# Tuning a helical minibinder against RsfS

The binder covers a mixed surface on RsfS, a ribosomal silencing factor from the Bacteroidota/Chlorobiota group. Strands bearing aromatic and charged side chains form one part of it, and helical segments and loops supply the rest. The binder is a 70-residue miniprotein that meets this surface with its second and third helices.

Target sequence: MIAVISEALLDKKAEQIRLLDVRKITTLTDYFIVCHGTSDTQVKAIADNVAYEVKQAFGEYVWKKEGHNTNRWIVLDYVNIVVHVFLHDLREFYGIEKMWQDAEITEIKD

Starting binder: MNFLREILSDAEYKAIKRLPDNVYNNFKELAESDSPEAKKLLKIRAEDLPTFFKFIKTFIERAAKKKAQQ

Co-folded model of the target and the binder:
Amino acid sequence: MIAVISEALLDKKAEQIRLLDVRKITTLTDYFIVCHGTSDTQVKAIADNVAYEVKQAFGEYVWKKEGHNTNRWIVLDYVNIVVHVFLHDLREFYGIEKMWQDAEITEIKD
Amino acid sequence: MNFLREILSDAEYKAIKRLPDNVYNNFKELAESDSPEAKKLLKIRAEDLPTFFKFIKTFIERAAKKKAQQ
């Protein structure tokens, strides 16, 4: 599932895609994937493409989706993987990556 | 000891605590600025607080559910 999500993010030009492995920190999920776009339109497009590609590849719907009222911070919760798509400036402001500063971090690049 | 410490591991509790403290400090900095830009940004950033609280709520709900299954 991570590979499909990663390709969907890259396809819509998501920036600074980080995979946070939290399995040593918590049992509540396995991974966070955090990235950003440069506009609310792109943030929506990124999130929609992730949901589309995951459904096409695995037949899985997102368990919970948050933030579609503003499209500045969208959360796609797939239970064992939680995807955060931020507007660029919001990513630093809310700083959810600081929550997991002890995680093993991998940058996802094309 | 608060309820969160009963349902979260020490590592989980530390992680959850870092985020609200960071968010609080960032809002405080905007609120203390006299610039019109900071006041406008404060308003805009507050519009995403529902996403923040829903994310935290979901994580706490998962922890409570897992505790009840033990």

All structures and binding effects here are computed predictions, not experimental measurements.

At the start, binder helix 2 lies along target F93, Y94 and M99, while helix 3 crosses target R72, W73 and W63 to reach the loop holding target T27 and L28. Each round mutates the current lead, meaning the best design so far. Residues belong to the binder unless marked as the target's.

## 1. D48->F

D48, in helix 3, forms a salt bridge with target R72, hydrogen-bonds to target T70 and rests against target L90 and Y94. Should D48->F be adopted, the target is predicted to be held far more weakly. The model cannot place this variant reliably, and the starting design remains the current lead. A phenyl ring can make neither polar interaction and probably crowds the site.

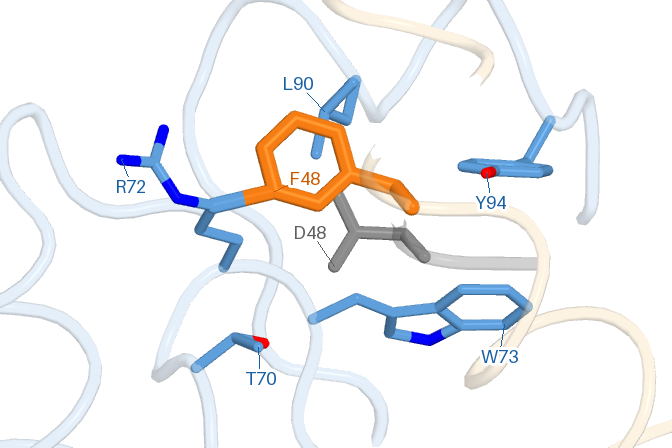
D48->F beside target T70, R72 and Y94, with the old side chain gray, the new one orange and target residues blue. These views use one predicted model apiece and draw its polar contacts as dashes; only those that persist from model to model count as bonds in the text.

## 2. I16->W + F27->V

Both positions are in helix 2, where I16 touches target M99 and F27 leans on target F93 and Y94. My read on the prediction for I16->W + F27->V: probably a large loss in affinity. No dependable complex emerges, and the pair is dropped. Valine may leave a gap beside the target's rings, or tryptophan may be too bulky; this round cannot separate the two.

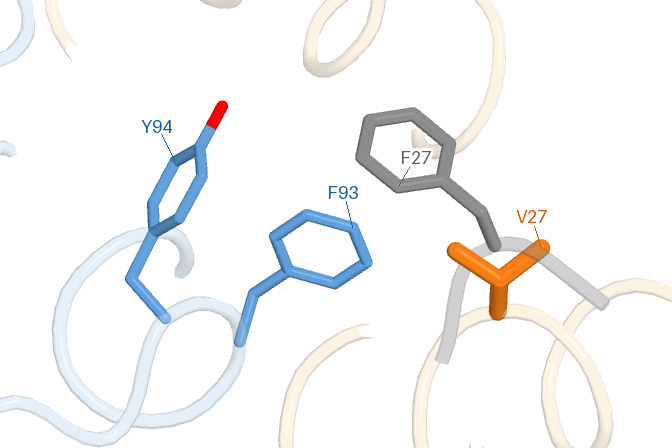
F27->V next to target F93 and Y94.

## 3. T58->S

T58, in helix 3, sits against target W63 and hydrogen-bonds to target K64. In this model, T58->S appears to leave the binder no better or worse at binding the target. Serine, which keeps the hydroxyl but lacks the methyl, only grazes target W63, K64 and D77. The threonine's closer contacts therefore seem to contribute little. The current lead keeps T58.

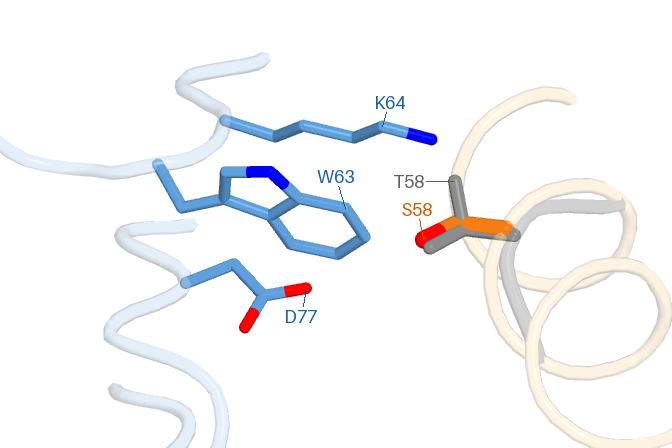
T58->S among target W63, K64 and D77.

## 4. T51->N

T51, in helix 3, fits against target G67 and W73. Predicted binding after T51->N is weaker. The bound arrangement is uncertain, so the new contacts are unknown. A longer, more polar amide may suit the space beside the tryptophan less well than compact threonine, which stays.

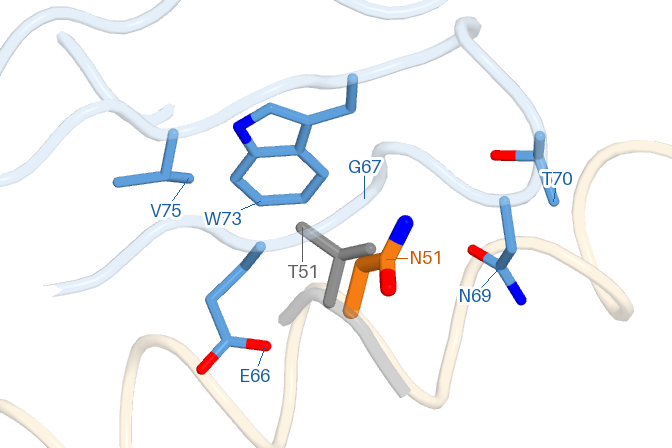
T51->N near target G67, T70 and W73.

## 5. D48->T

This mutation puts a small, neutral, branched residue where D48 pairs with target R72 and hydrogen-bonds to target T70. For binding to the target, D48->T is predicted to be very harmful. It yields no trustworthy placement and is set aside. Since both a large and a small replacement fare badly, the carboxylate's charge and geometry probably matter beyond size alone.

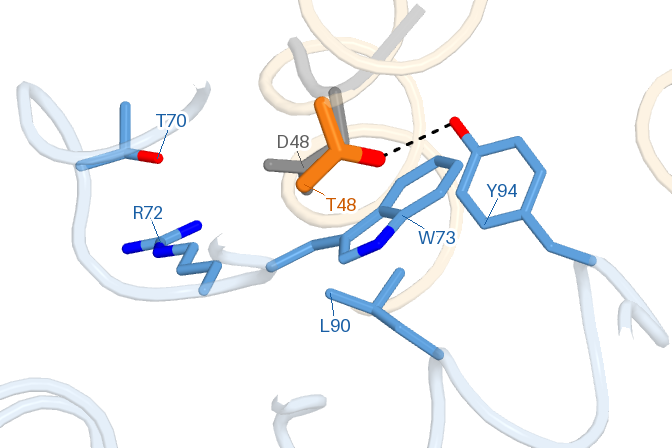
D48->T with target T70, R72, L90 and Y94.

## 6. N22->W + K54->T

N22, in helix 2, hydrogen-bonds to target K98, and K54, in helix 3, touches target E66. The N22->W + K54->T change seems to do essentially nothing to predicted binding. W22 lies against target K98 and hydrogen-bonds to the backbone of target E92 and F93, while T54 still reaches target E66. One set of contacts may simply replace another of similar worth. Neither mutation is kept.

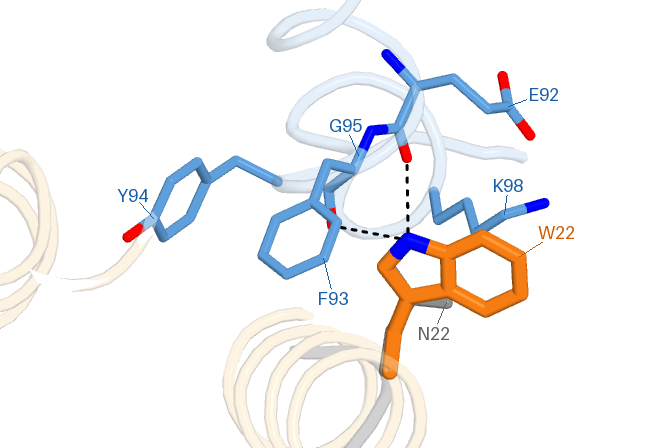
N22->W alongside target E92, F93 and K98.

## 7. A15->I + R45->A

A15, in helix 2, touches target M99 and W100. R45, in helix 3, lies against target L90 and F93, and its backbone hydrogen-bonds to target Y94. Should A15->I + R45->A be adopted, the target is expected to be held more tightly, so the pair joins the current lead.

I15 has the same neighbors as before, and A45 loses only target L90. Elsewhere, I44 meets target R72 and K54 gains a salt bridge with target E66, while I16 leaves target M99 and R18 releases target M99 and Q101. Isoleucine may cover the nonpolar patch more fully, or removing arginine may let helix 3 settle, but neither mutation can be credited alone.

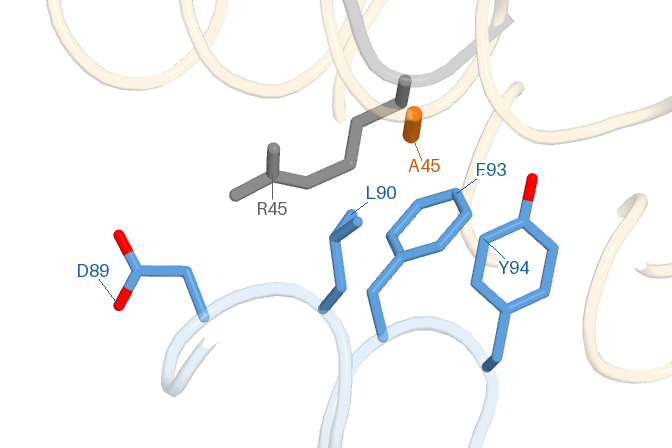
R45->A facing target D89, L90, F93 and Y94.

## 8. N26->I + L49->I

N26, in helix 2, touches target F93 and hydrogen-bonds to its backbone. L49, in helix 3, uses its own backbone to bond with target Y94. I read the computed result for N26->I + L49->I as a probable steep loss in affinity. The variant finds no convincing position on the target and is discarded. Isoleucine cannot replace the amide's hydrogen bond, and branching near the backbone at position 49 could also disturb the fit.

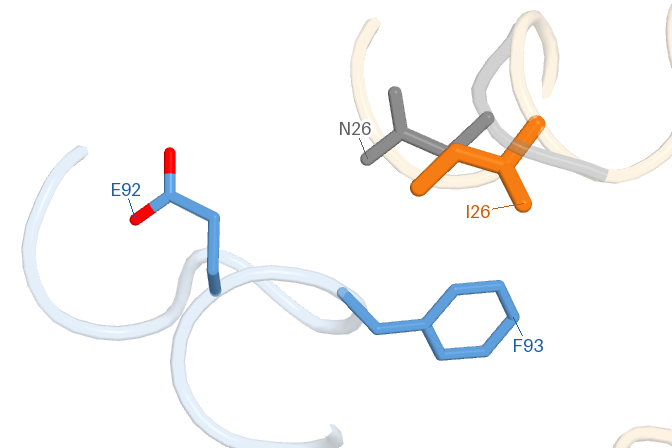
N26->I beside target E92 and F93.

## 9. A11->K + L41->F

A11, in helix 2, only skims target I25, and L41, in helix 3, touches target D89. In this model, A11->K + L41->F appears to leave the binder better at binding the target, and both mutations go forward.

K11 now rests on target I25, and F41 spans target D89, L90 and F93. D48 trades its contact with target L90 for target W73 and Y94. The lysine's long hydrocarbon stem and the broad ring could each bury more surface, though their shares are unresolved.

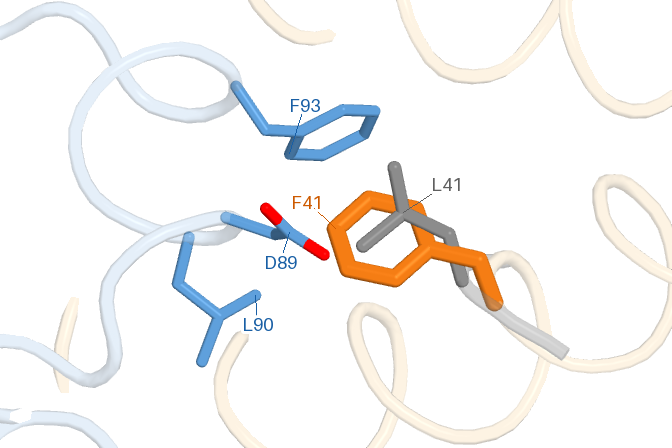
L41->F with target D89, L90 and F93.

## 10. E12->T + T51->H

E12, in helix 2, hydrogen-bonds to target T26 and touches target L28, while T51 sits against target W73. Modelled binding after E12->T + T51->H is much weaker. There is no reliable complex to inspect, and the current lead stands. Threonine may be too short to reach target T26. Histidine may also fit position 51 poorly, as asparagine seems to, although it is not tested alone.

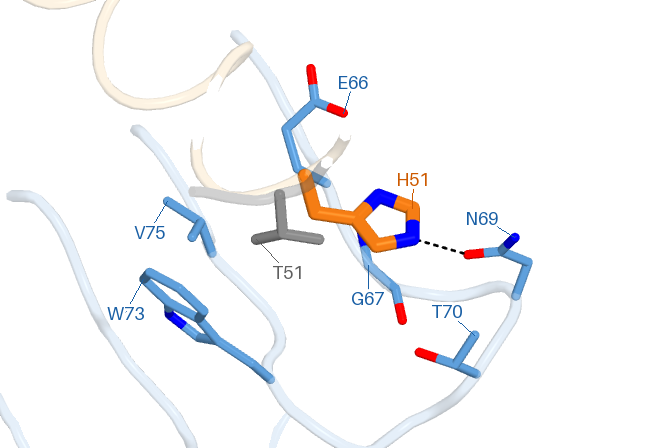
T51->H near target G67, T70 and W73.

## 11. K66->E

K66, near the end of helix 3, touches target T27 and hydrogen-bonds to its backbone. For binding to the target, K66->E is computed to be of little consequence. The glutamate hydrogen-bonds to target T27 and lies against target L28. Both are uncharged, which may explain why reversing the charge is tolerated. The mutation is not carried forward.

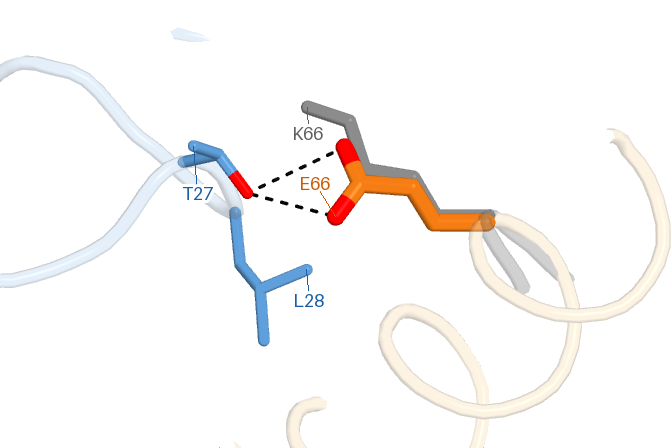
K66->E next to target T27 and L28.

## 12. V23->Y

V23, in helix 2, nestles against target Y94. The V23->Y change seems to hurt predicted binding badly, so valine stays.

Y23 still touches target Y94 and adds a hydrogen bond to its backbone, while I44 and T58 pick up target L90 and K64, respectively. However, L19 loses target I96, D48 loses target W73 and F52 loses target Y94. The large ring probably wedges apart central packing that is worth more than the added bond.

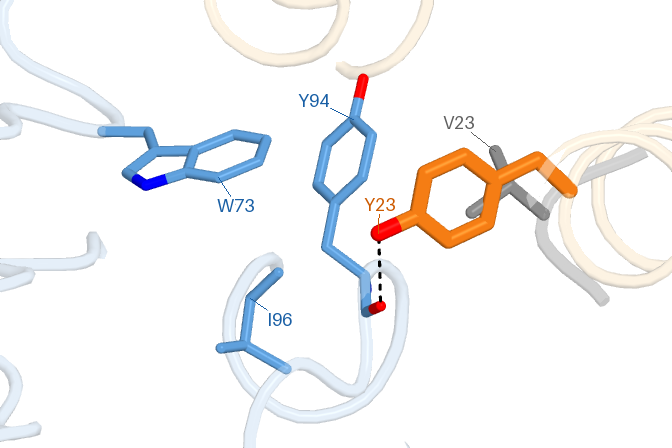
V23->Y among target W73, Y94 and I96.

## 13. L49->G + T58->N

In helix 3, the L49 backbone hydrogen-bonds to target Y94, and T58 contacts target W63 and K64. Should L49->G + T58->N be adopted, the model expects a far weaker hold on the target. The binding geometry is unresolved, and neither mutation is kept. Glycine may loosen the helix and strip away internal packing, but asparagine could contribute too, even though serine is tolerated at position 58.

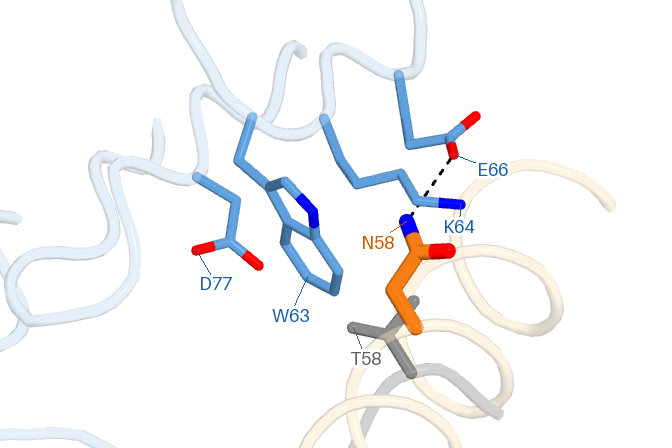
T58->N with target W63, K64, E66 and D77.

## 14. K66->R

The current lead still has K66 against target T27, bonded to that residue's backbone. My read on the modelled K66->R: probably a gain in affinity, and it is adopted. R66 hydrogen-bonds to target T27 and rests on target L28. Glutamate makes the same contacts without a gain, so these alone do not explain the result. Arginine's broad guanidinium group may offer better bonding geometry.

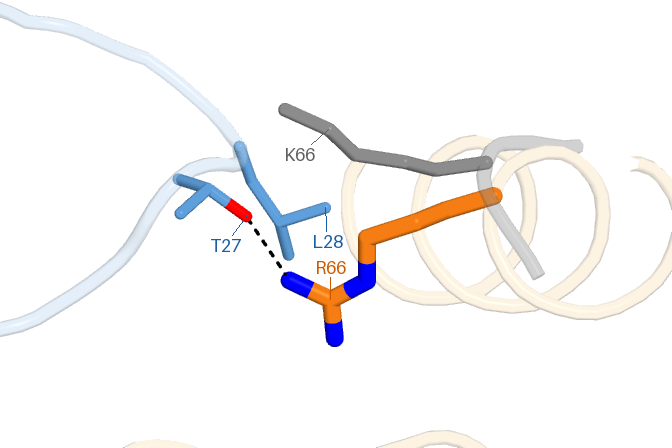
K66->R beside target T27 and L28.

## 15. L8->F + N22->D

L8, in a binder loop, has no lasting contact with the target, and N22 by now only brushes target M99. In this model, L8->F + N22->D appears to leave binding about where it is. F8 reaches target L28, D22 has no consistent partner, and K11 loses target I25. A contact gained at the rim may offset the one lost. The current lead is unchanged.

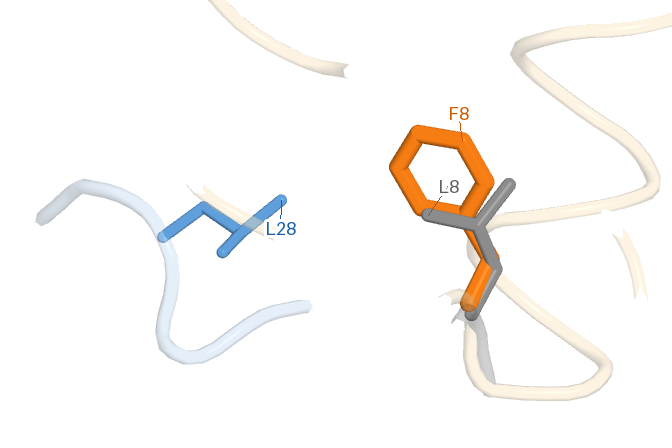
L8->F near target L28.

## 16. F52->V + R66->H

F52, midway along helix 3, lies against target W73 and Y94, while R66 engages target T27 and L28. Predicted binding after F52->V + R66->H is far weaker, and the pair is dropped.

V52 retains both aromatic neighbors, but H66 scarcely reaches target T27. E12 loses target L28, and K54 loses its salt bridge with target E66. New polar links from R18, N22 and D48 to target M99, Y94 and R72, respectively, apparently fail to compensate. Thinner packing at position 52, shorter reach at 66, or both may be responsible.

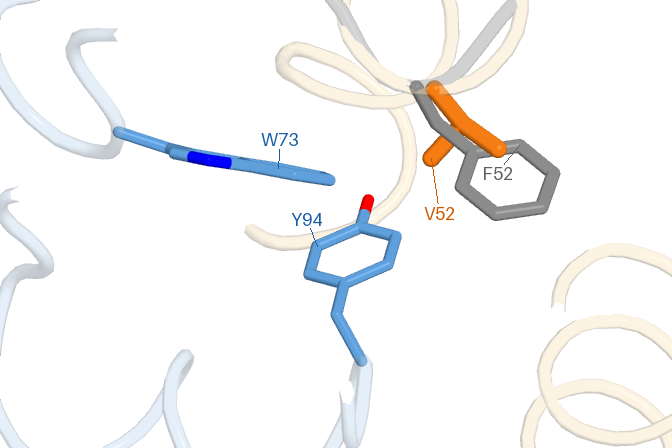
F52->V facing target W73 and Y94.

## 17. L19->G

L19, in helix 2, sits against target I96 and M99. For binding to the target, L19->G is predicted to be beneficial, and it enters the current lead.

G19 makes only glancing contact with target M99. However, R18 regains its hydrogen bond to the target M99 backbone and its contact with target Q101, and I56 now meets target M99, while K11 loses target I25. Glycine usually costs a helix stability, but here removing the leucine may let its neighbors draw closer to the target.

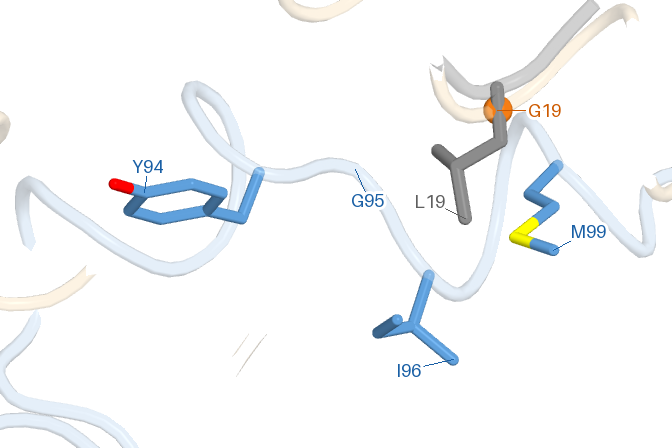
L19->G with target Y94, G95, I96 and M99.

## The final design

The best design overall comes from round 17 and carries A11->K + A15->I + L19->G + L41->F + R45->A + K66->R. It is predicted to bind far better than the starting design, and its interface is modelled with confidence.

Final binder: MNFLREILSDKEYKIIKRGPDNVYNNFKELAESDSPEAKKFLKIAAEDLPTFFKFIKTFIERAAKRKAQQ

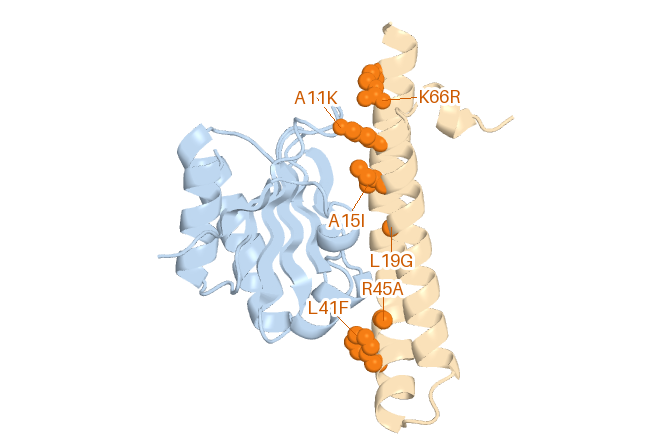
The whole final complex, with the target pale blue, the binder pale orange and side chains that differ from the start as orange spheres.

## What this target wants from a binder

The predictions favor a closely fitted nonpolar center. V23, F27 and F52 gather around target Y94, with compact T51 against target W73. F41 extends coverage over target L90 and F93, and I15 covers target M99 and W100. The support for those two, as for K11 and A45, comes only from paired mutations. F55 and F59 add aromatic contacts near target F32 but are untested.

Around this center, the predictions favor aspartate at position 48 beside target T70, arginine at 66 by target T27 and L28, and glycine over leucine at 19. E12 and N26 provide hydrogen bonds that seem worth preserving. The untested E47, E61 and R62 form salt bridges with target R72, K64 and D77, respectively. Positions 22, 54 and 58 tolerate some substitutions.

The clearest things to avoid are removing the carboxylate at 48, putting a bulky ring at 23 and placing asparagine at 51. Shrinking F27, L49 or F52 also looks risky, though each is changed only alongside another mutation. In these predictions, an extra hydrogen bond does not make up for disturbed packing around target W73 and Y94.